# Fitting a helical minibinder to dihydroneopterin aldolase

A glutamate projects from a short helix at this site, putting a negative charge among tyrosine, proline, valine and leucine side chains. The target is 7,8-dihydroneopterin aldolase from Mucilaginibacter, an enzyme of folate biosynthesis.

Target sequence: MVKVALQGVKFFAYHGFYPEEQVLGNHFIIDVSVEFPQQHHYSDDEIAHTINYEQLYAMVDTEMCHTRKLLETVVQGIIDRVKVAYTFAEIIKVSITKQNPPLAGEVAASFIQITYHKPNDDLQ

The starting design is a 68-residue minibinder: SSRRERRREARRLEARIRHAERKLEAMEREAARDGGGSDEERRAAREQIRRARMVLRRLRRRLRALQQ

Computed backbone of the complex, before any changes:
């Protein structure tokens, strides 16, 4: 299995359940990883045999530009893009960390992660 | 009961107000410290501060209405 990841991708964005959050904005951190079977020996140095970091970043950036109420919706959107782009991916993990959420107590961050596992297709 | 629900809503609204106040204070502090920014940057900062103040005014009105 090969794992390609972007770790600690920082954004200022306007996601939030409360309307004022969508006016004031917040700092978010995205982590995304994709795992797939090794089908190639990487001594040939070919980008077509792996996942392009720039493409992965563009997918994250695009979804972060679509303001949402729920952080789960943002994460699901990123998963869906990666799944379509890399049909060979067996595991996709995406997390979003929201800094200083508007809660009664002092909380440094809130965290949402979704993991996609490719279905078994042995019955199709 | 509706009384318990109103109290929970008031506490949530108070937390939202404190959060917005902290963001506004940070924005105002940054604007005061950044004396050399471009005219465009200063205009954008002032506009964002105006929007934040409007947001706070709305939240405070809602809290007062809830506590009547």
């Amino acid at each position: 299995m090969v794992k390609v990841a972007l770790q600690g991708v920082k954004f200022f964005a306007y996601h939030g359940f409360y309307p004022e959050e969508q006016v004031l904005g917040n700092h978010f951190i995205i982590d995304v990883s994709v795992e797939f079977p090794q089908q190639h020996h990487y001594s040939d140095d070919e980008i077509a045999h792996t996942i392009n970091y720039e493409q992965l970043y563009a997918m994250v950036d695009t979804e972060m530009c679509h303001t949402r109420k729920l952080l789960e919706t943002v994460v699901q959107g990123i998963i869906d893009r990666v799944k379509v782009a890399y049909t060979f991916a067996e595991i996709i993990k995406v997390s979003i960390t929201k800094q200083n959420p508007p809660l009664a107590g002092e909380v440094a961050a809130s965290f949402i992660q979704i993991t996609y596992h490719k279905p078994n297709d042995d019955l199709q | 009961s509706s009384r318990r629900e109103r109290r929970r809503e008031a506490r949530r609204l108070e937390a939202r107000i404190r959060h917005a106040e902290r963001k506004l204070e940070a924005m105002e502090r940054e604007a005061a410290r950044d004396g050399g920014g471009s005219d465009e940057e200063r205009r954008a900062a002032r506009e964002q501060i105006r929007r934040a103040r409007m947001v706070l005014r709305r939240l405070r009105r809602r809290l007062r209405a809830l506590q009547q």

Every complex described here is a model, and the binding outcomes are predicted from those models rather than measured.

On the binder's first helix, Ala15 rests against target Ala104, and Arg16 lies on target Tyr18 while forming a salt bridge with that glutamate, Glu20. Binder His19 meets target Asn100 and Pro102, and binder Lys23 reaches target Leu24, Gly25 and Asn26. From the second helix, Gln48, Arg51, Val55 and Leu59 together cover target Val23 and Glu20.

All mutations are in the binder. Each mutant is built on and compared with the best design so far, called the template.

## 1. p.Arg12Glu

Binder Arg12, on the first helix, only grazes target Tyr18. Reversing its charge is predicted to be neutral, and the template stays. The new glutamate lies against the tyrosine and hydrogen bonds to it. Such a bond may gain little over those both groups could make with water.

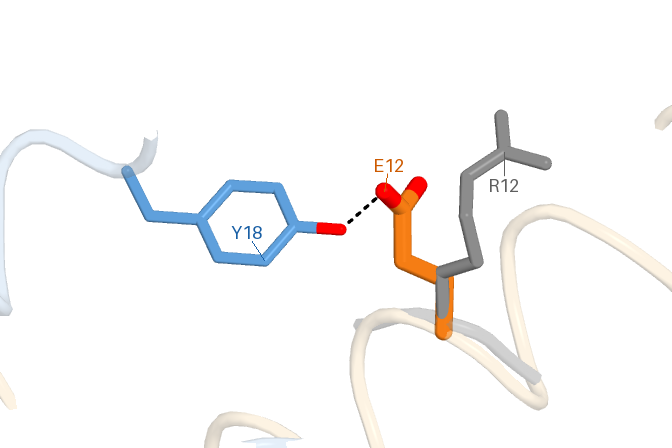
The p.Arg12Glu mutation beside target Tyr18, with the old side chain in gray, the new one in orange and the target in blue. These views use one predicted model apiece and draw its polar contacts as dashes; the text goes by what most predictions agree on, which may be fewer bonds.

## 2. p.Arg16His and p.Arg51Met

Binder Arg16 contacts target Tyr18 and pairs with target Glu20, while Arg51 on the second helix leans on target Val23. The double mutant is a poorer predicted binder and is set aside.

His16 touches target Tyr18, Glu20, Glu21 and Pro102, with a hydrogen bond to Glu20 replacing the salt bridge. Met51 still meets target Val23. Binder Arg12 picks up target Tyr18 and a salt bridge to Glu20, while binder Ala15 loses target Ala104. Losing the charge at position 16 is a plausible cause, but the two mutations cannot be separated here.

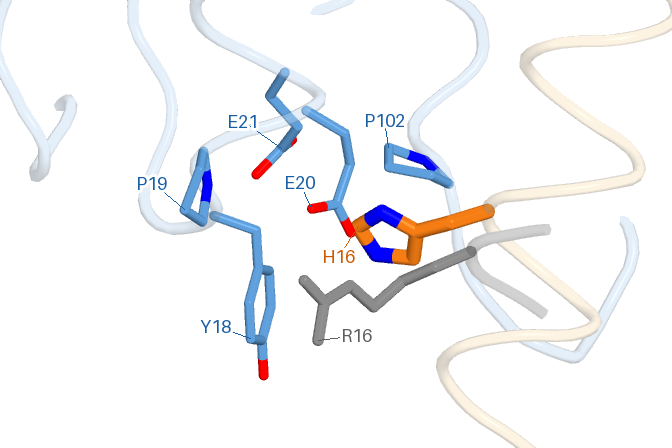
The p.Arg16His mutation among target Tyr18, Glu20, Glu21 and Pro102.

## 3. p.Arg16Glu

An acid replaces the arginine that spans target Tyr18 and Glu20. Computed binding goes down sharply, so the mutation is dropped. The model cannot place this binder reliably, which leaves no new contacts to interpret. Repulsion from target Glu20 probably compounds the loss of the salt bridge.

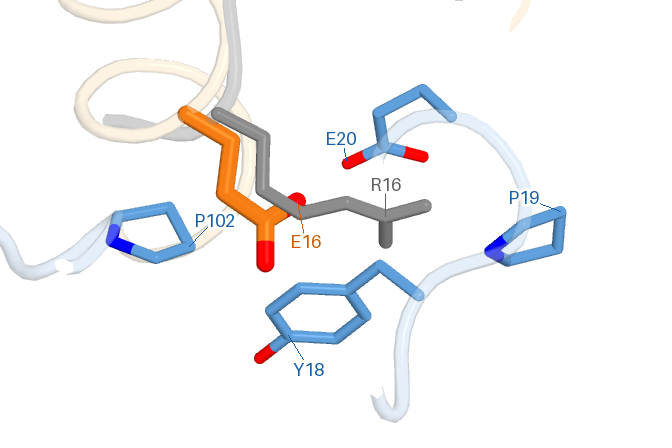
The p.Arg16Glu mutant laid onto the template's pose, near target Tyr18, Pro19, Glu20 and Pro102.

## 4. p.Arg16Trp

The same arginine, with its ion pair to target Glu20, is exchanged for a bulky, neutral indole. This is predicted to be severely damaging, and Arg16 stays. No dependable bound arrangement emerges. An aromatic ring might seem a natural neighbor for target Tyr18, but it presumably cannot stand in for a flexible, charged side chain.

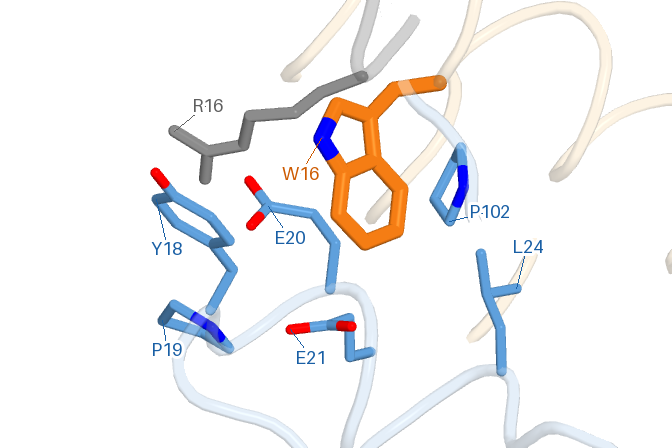
The p.Arg16Trp mutation with target Tyr18, Glu20, Glu21, Leu24 and Pro102.

## 5. p.Ala20Gly and p.Glu25Gln

Both positions lie on the binder's first helix, where Ala20 brushes target Leu24 and Glu25 has no consistent partner on the target. The predicted effect is positive, and both mutations enter the template.

Gly20 remains at the fringe of target Leu24 and Gln25 makes no lasting contact, so the contacts do not explain the gain. Removing a negative charge could help near an acidic site, but neither mutation can be credited alone.

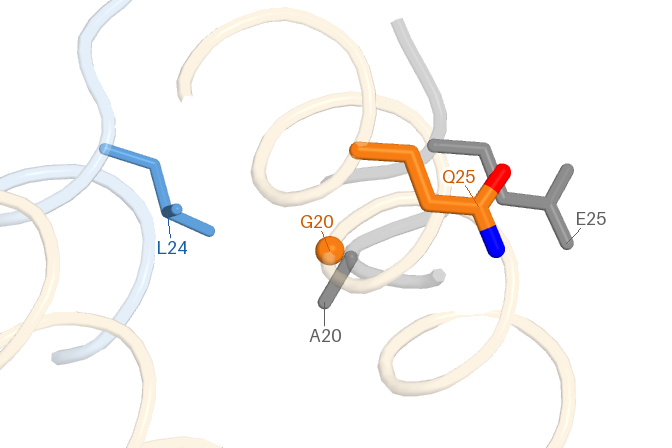
The p.Ala20Gly and p.Glu25Gln mutations, shown with target Leu24.

## 6. p.Arg16Tyr

Tyrosine takes the place of Arg16, which in the new template lies along target Tyr18 and Glu20 and keeps its salt bridge. The mutant is a far poorer predicted binder and is discarded. Its position on the target is too uncertain to read contacts from. The phenol can donate a hydrogen bond, but that is probably no substitute for a positive charge.

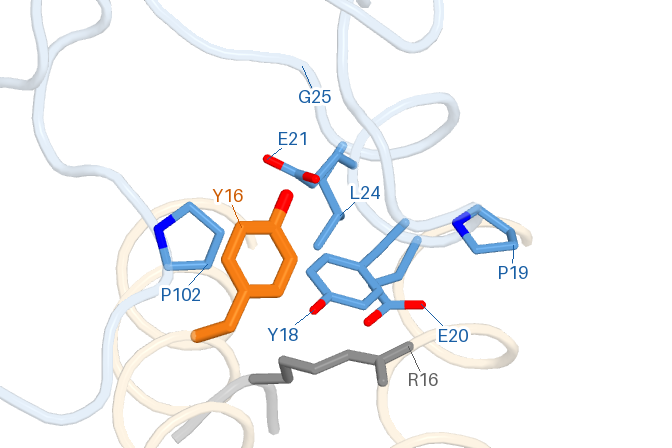
The p.Arg16Tyr mutation near target Tyr18, Glu20, Glu21, Leu24 and Pro102.

## 7. p.His19Trp

This mutation enlarges the ring at binder position 19, where histidine sits against target Asn100 and Pro102. Computed binding goes up, and Trp19 joins the template.

The indole keeps those neighbors, hydrogen bonds to the backbone of target Asn100, and extends to target Glu20, Glu21, Leu24 and Asn26. Binder Ala52 also gains target Leu24, although binder Lys23 loses its bond to the target Gly25 backbone and binder Val55 leaves target Val23. The likely advantage is that one rigid side chain fills the space between the target's short helix and its proline-bearing loop while still offering a hydrogen bond donor.

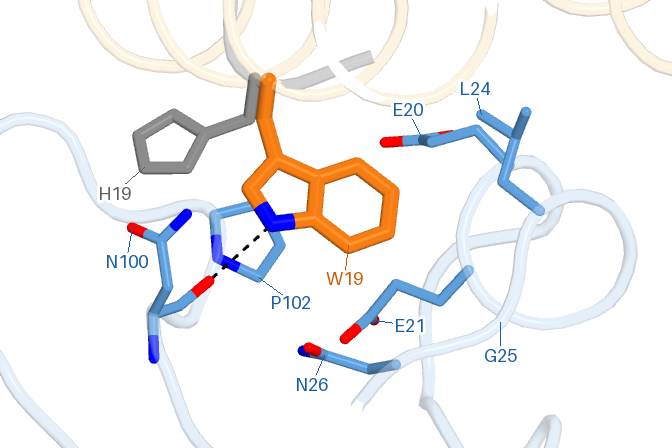
The p.His19Trp mutation among target Glu20, Glu21, Leu24, Asn26, Asn100 and Pro102.

## 8. p.Trp19His and p.Gln48Lys

Binder Trp19, which bridges the target's helix and loop, returns to histidine. Lysine also replaces Gln48, which hydrogen bonds to target Tyr14 and the backbone of target Val23. The pair is predicted to be deleterious and is not kept.

His19 retains only the target Asn100 backbone bond and the Pro102 contact. Lys48 bonds to and lies against target Tyr14 but lacks the bond to target Val23. Binder Lys23 regains target Gly25, and binder Ala52 loses target Leu24. Given mutant 7, the smaller ring probably accounts for at least part of the decline, with the lysine's share unknown.

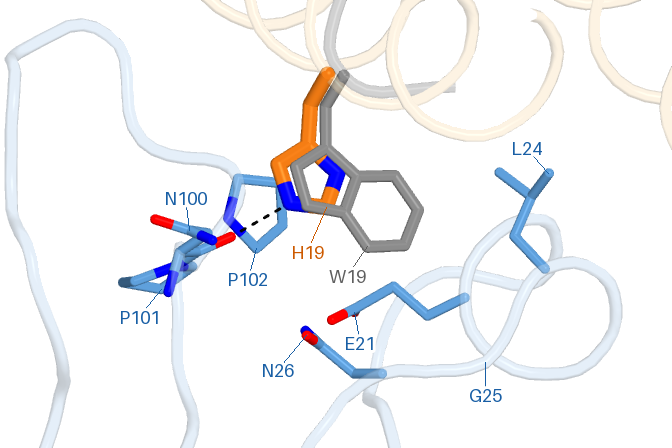
The p.Trp19His mutation beside target Glu21, Leu24, Asn26, Asn100 and Pro102.

## 9. p.Arg16Thr

A short polar residue replaces the arginine that covers target Tyr18 and pairs with target Glu20. The predicted effect is strongly negative, leaving the template unchanged.

Thr16 touches only target Glu20. Binder Arg12 takes up target Tyr18, and binder Arg62 forms a salt bridge with target Glu20. Binder Lys23 switches its hydrogen bond from target Asn26 to the Gly25 backbone, and binder Ala52 loses target Leu24. Apparently a salt bridge supplied from elsewhere does not make up for the one from position 16.

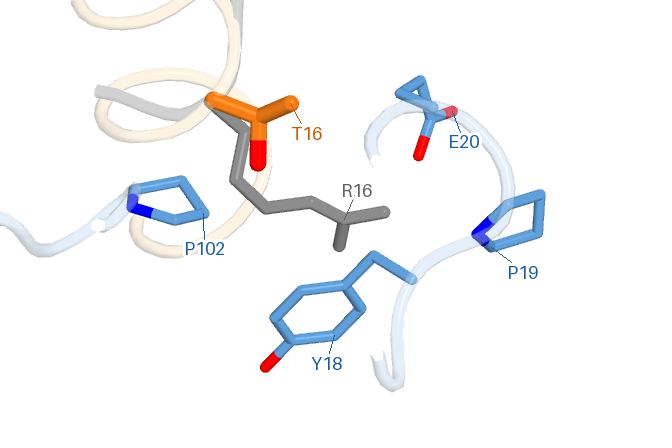
The p.Arg16Thr mutation with target Tyr18, Pro19, Glu20 and Pro102.

## 10. p.Arg16Val

Valine puts a small hydrophobic group where Arg16 meets target Tyr18 and Glu20. Computed binding goes down steeply, and the arginine is retained.

Val16 touches both target residues but cannot form an ion pair. Binder Arg12, Lys23 and Ala52 change partners as in the threonine mutant, and binder Gln48 loses its bond to target Val23. Contact alone seems insufficient here, and valine, like threonine, is beta-branched and less suited to a helix.

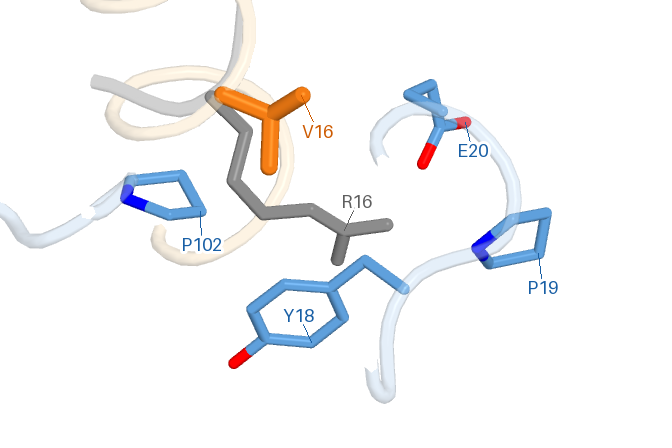
The p.Arg16Val mutation next to target Tyr18, Pro19, Glu20 and Pro102.

## 11. p.Val55Lys

On the second helix, binder Val55 rests against target Glu20, and lysine brings a positive charge to that spot. The change is predicted to be tolerated with no clear gain, so valine stays. Lys55 reaches target Pro19, Glu20 and Val23 but forms no salt bridge. Merely placing a charge near the glutamate appears to add little.

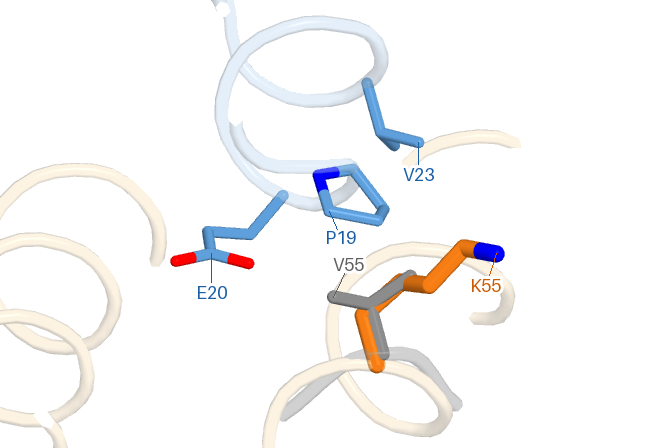
The p.Val55Lys mutation beside target Pro19, Glu20 and Val23.

## 12. p.Arg16Glu and p.Leu59Met

Both original residues contact target Glu20, Arg16 through its salt bridge and Leu59 through packing from the second helix. Together the mutations are predicted to be highly deleterious, and neither is carried forward.

Glu16 touches target Tyr18 but sits close to the like charges of target Glu20 and Glu21, while Met59 preserves the leucine's contact. Binder Arg12, Lys23 and Ala52 shift as in mutant 9, and binder Arg22 meets target Glu106. Since p.Arg16Glu alone does comparable predicted harm in mutant 3, the charge reversal is the likely cause.

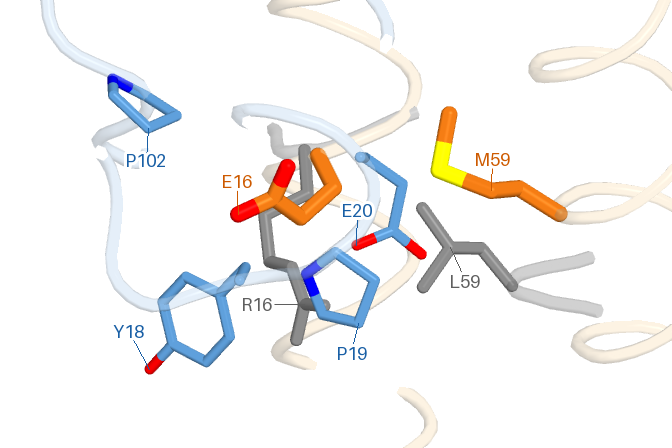
The p.Arg16Glu and p.Leu59Met mutations with target Tyr18, Pro19, Glu20 and Pro102.

## 13. p.Arg11Met

Binder Arg11, on the first helix, makes only glancing contact with target Ala104. With methionine there, computed binding is essentially unchanged, and the template stands. Met11 has no persistent target contact, which suggests that this position lies outside the working interface.

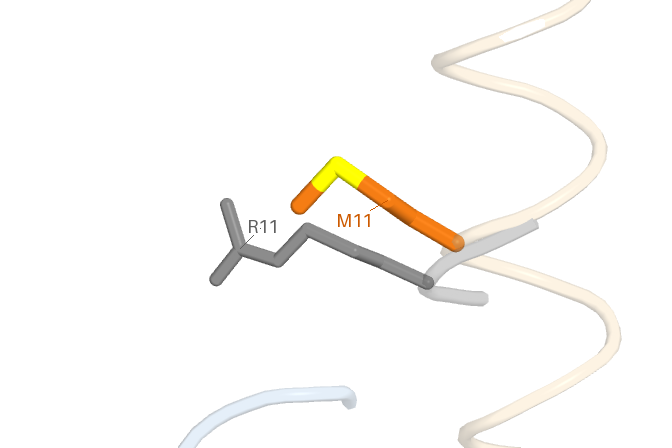
The p.Arg11Met mutation, with no target residue close enough to be drawn.

## 14. p.Met27Ala

Farther along the first helix, Met27 presses against target Leu24 and is trimmed to a methyl group. The mutation is predicted to be beneficial, and this mutant becomes the template.

Ala27 hardly reaches target Leu24, and binder Leu59 loses its contact with target Glu20, so the contacts offer no direct explanation. Methionine may crowd this edge of the interface, or alanine may steady the helix, but both ideas are conjecture.

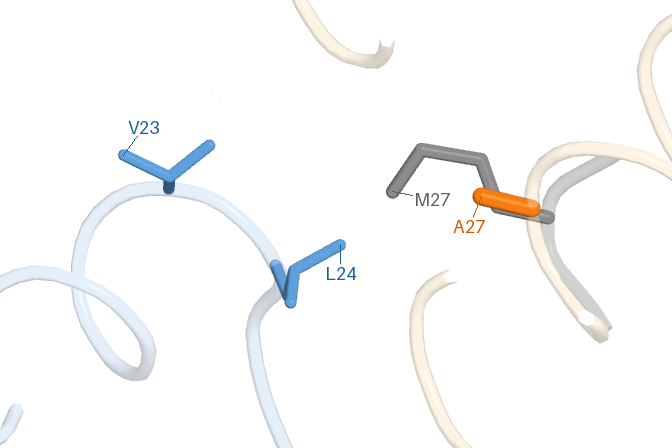
The p.Met27Ala mutation near target Val23 and Leu24.

## 15. p.Arg16Lys

This substitution conserves the charge of Arg16, still lying on target Tyr18 and paired with target Glu20. The mutant is a poorer predicted binder and is not adopted.

Lys16 keeps both contacts and the salt bridge. Binder Arg18, Trp19 and Lys23 gain hydrogen bonds to target Ala104, Asn26 and Gly25, respectively, while binder Gln48, Ala52 and Val55 lose interactions with target Val23, Leu24 and Pro19. Charge therefore seems to be only part of the requirement. Arginine's longer reach and flat guanidinium group may suit the local geometry better.

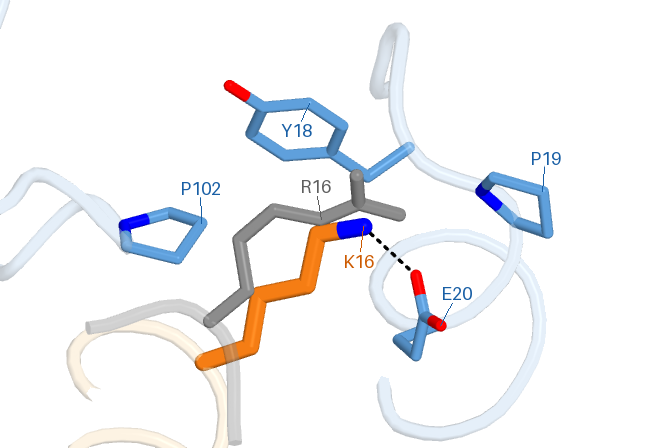
The p.Arg16Lys mutation among target Tyr18, Pro19, Glu20 and Pro102.

## 16. p.Gly20Ala

Binder Gly20, just within reach of target Leu24, reverts to the original alanine. The predicted effect is negligible, and glycine remains in the template.

Ala20 likewise only skims the leucine. The hydrogen bonds gained in mutant 15 appear here too, while binder Gln48 loses its bond to target Val23 and binder Val55 loses target Pro19. Glycine looks dispensable in this background. That hints that p.Glu25Gln matters more in mutant 5, though it is never tested alone.

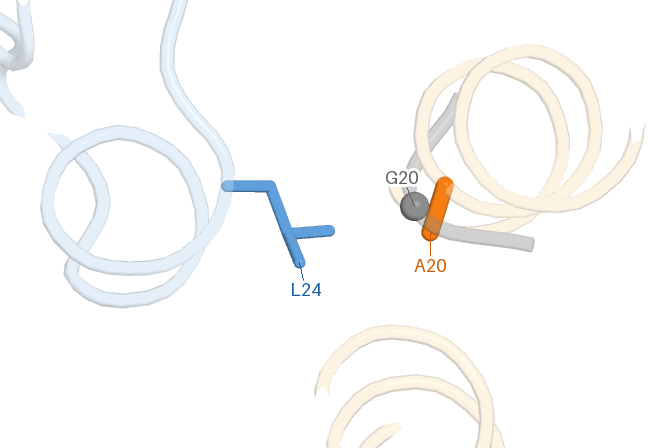
The p.Gly20Ala mutation beside target Leu24.

## 17. p.Val55Ile

Isoleucine adds a carbon to binder Val55, which now sits against target Pro19 and Glu20. This is predicted to be neutral, so the template keeps valine. Ile55 holds both contacts and adds target Val23. As with lysine, the extra reach brings no clear advantage, suggesting a position with room to spare.

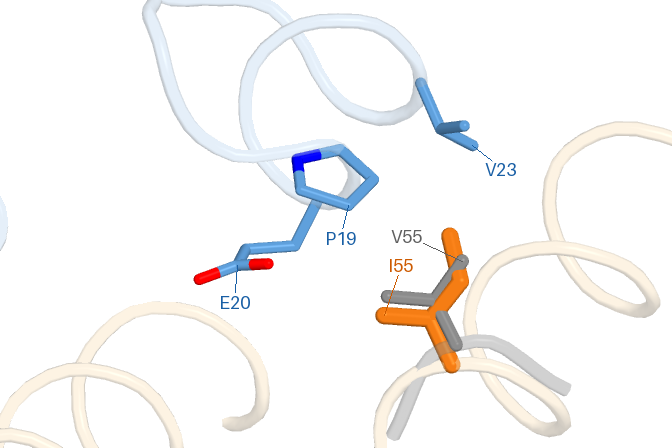
The p.Val55Ile mutation with target Pro19, Glu20 and Val23.

## The resulting design

The best design overall is mutant 14, which carries p.His19Trp, p.Ala20Gly, p.Glu25Gln and p.Met27Ala. It is a far better predicted binder than the starting design, and its interface is modeled with confidence.

Final sequence: SSRRERRREARRLEARIRWGERKLQAAEREAARDGGGSDEERRAAREQIRRARMVLRRLRRRLRALQQ

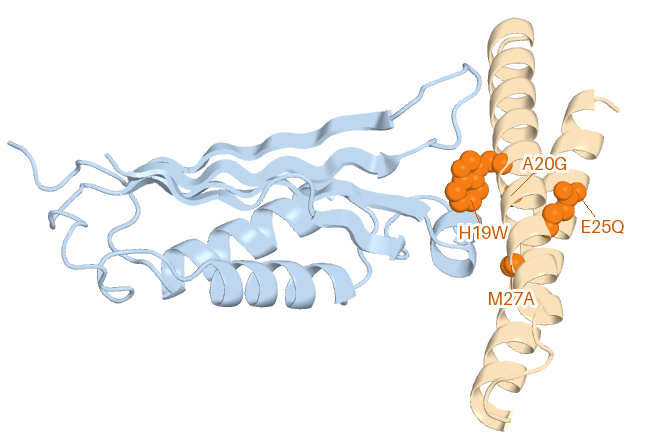
The whole final complex, with the target in pale blue, the binder in pale orange and the side chains that differ from the start as orange spheres.

## What this target wants from a binder

The predictions favor an interface anchored by two residues one turn apart on the binder's first helix. Position 16 calls for arginine, lying on target Tyr18 and pairing with target Glu20. Position 19 does better with tryptophan than histidine, probably because the indole spans from target Glu20 and Leu24 to Pro102 while bonding to the backbone of target Asn100.

Around these anchors, binder Ala15 meets target Ala104, and binder Lys23 engages target Leu24 and Asn26. On the second helix, Gln48, Arg51, Ala52 and Val55 cover target Pro19, Glu20, Val23 and Leu24. Of these supporting positions only 55 is varied alone, and it accepts isoleucine or lysine. The models prefer alanine to methionine at binder position 27, accept glycine or alanine at 20, may favor a neutral residue at 25, and are indifferent to the changes tried at 11 and 12.

Above all, the predictions argue against replacing binder Arg16. Acidic, large aromatic and short branched side chains all lower computed binding severely, and even lysine falls short.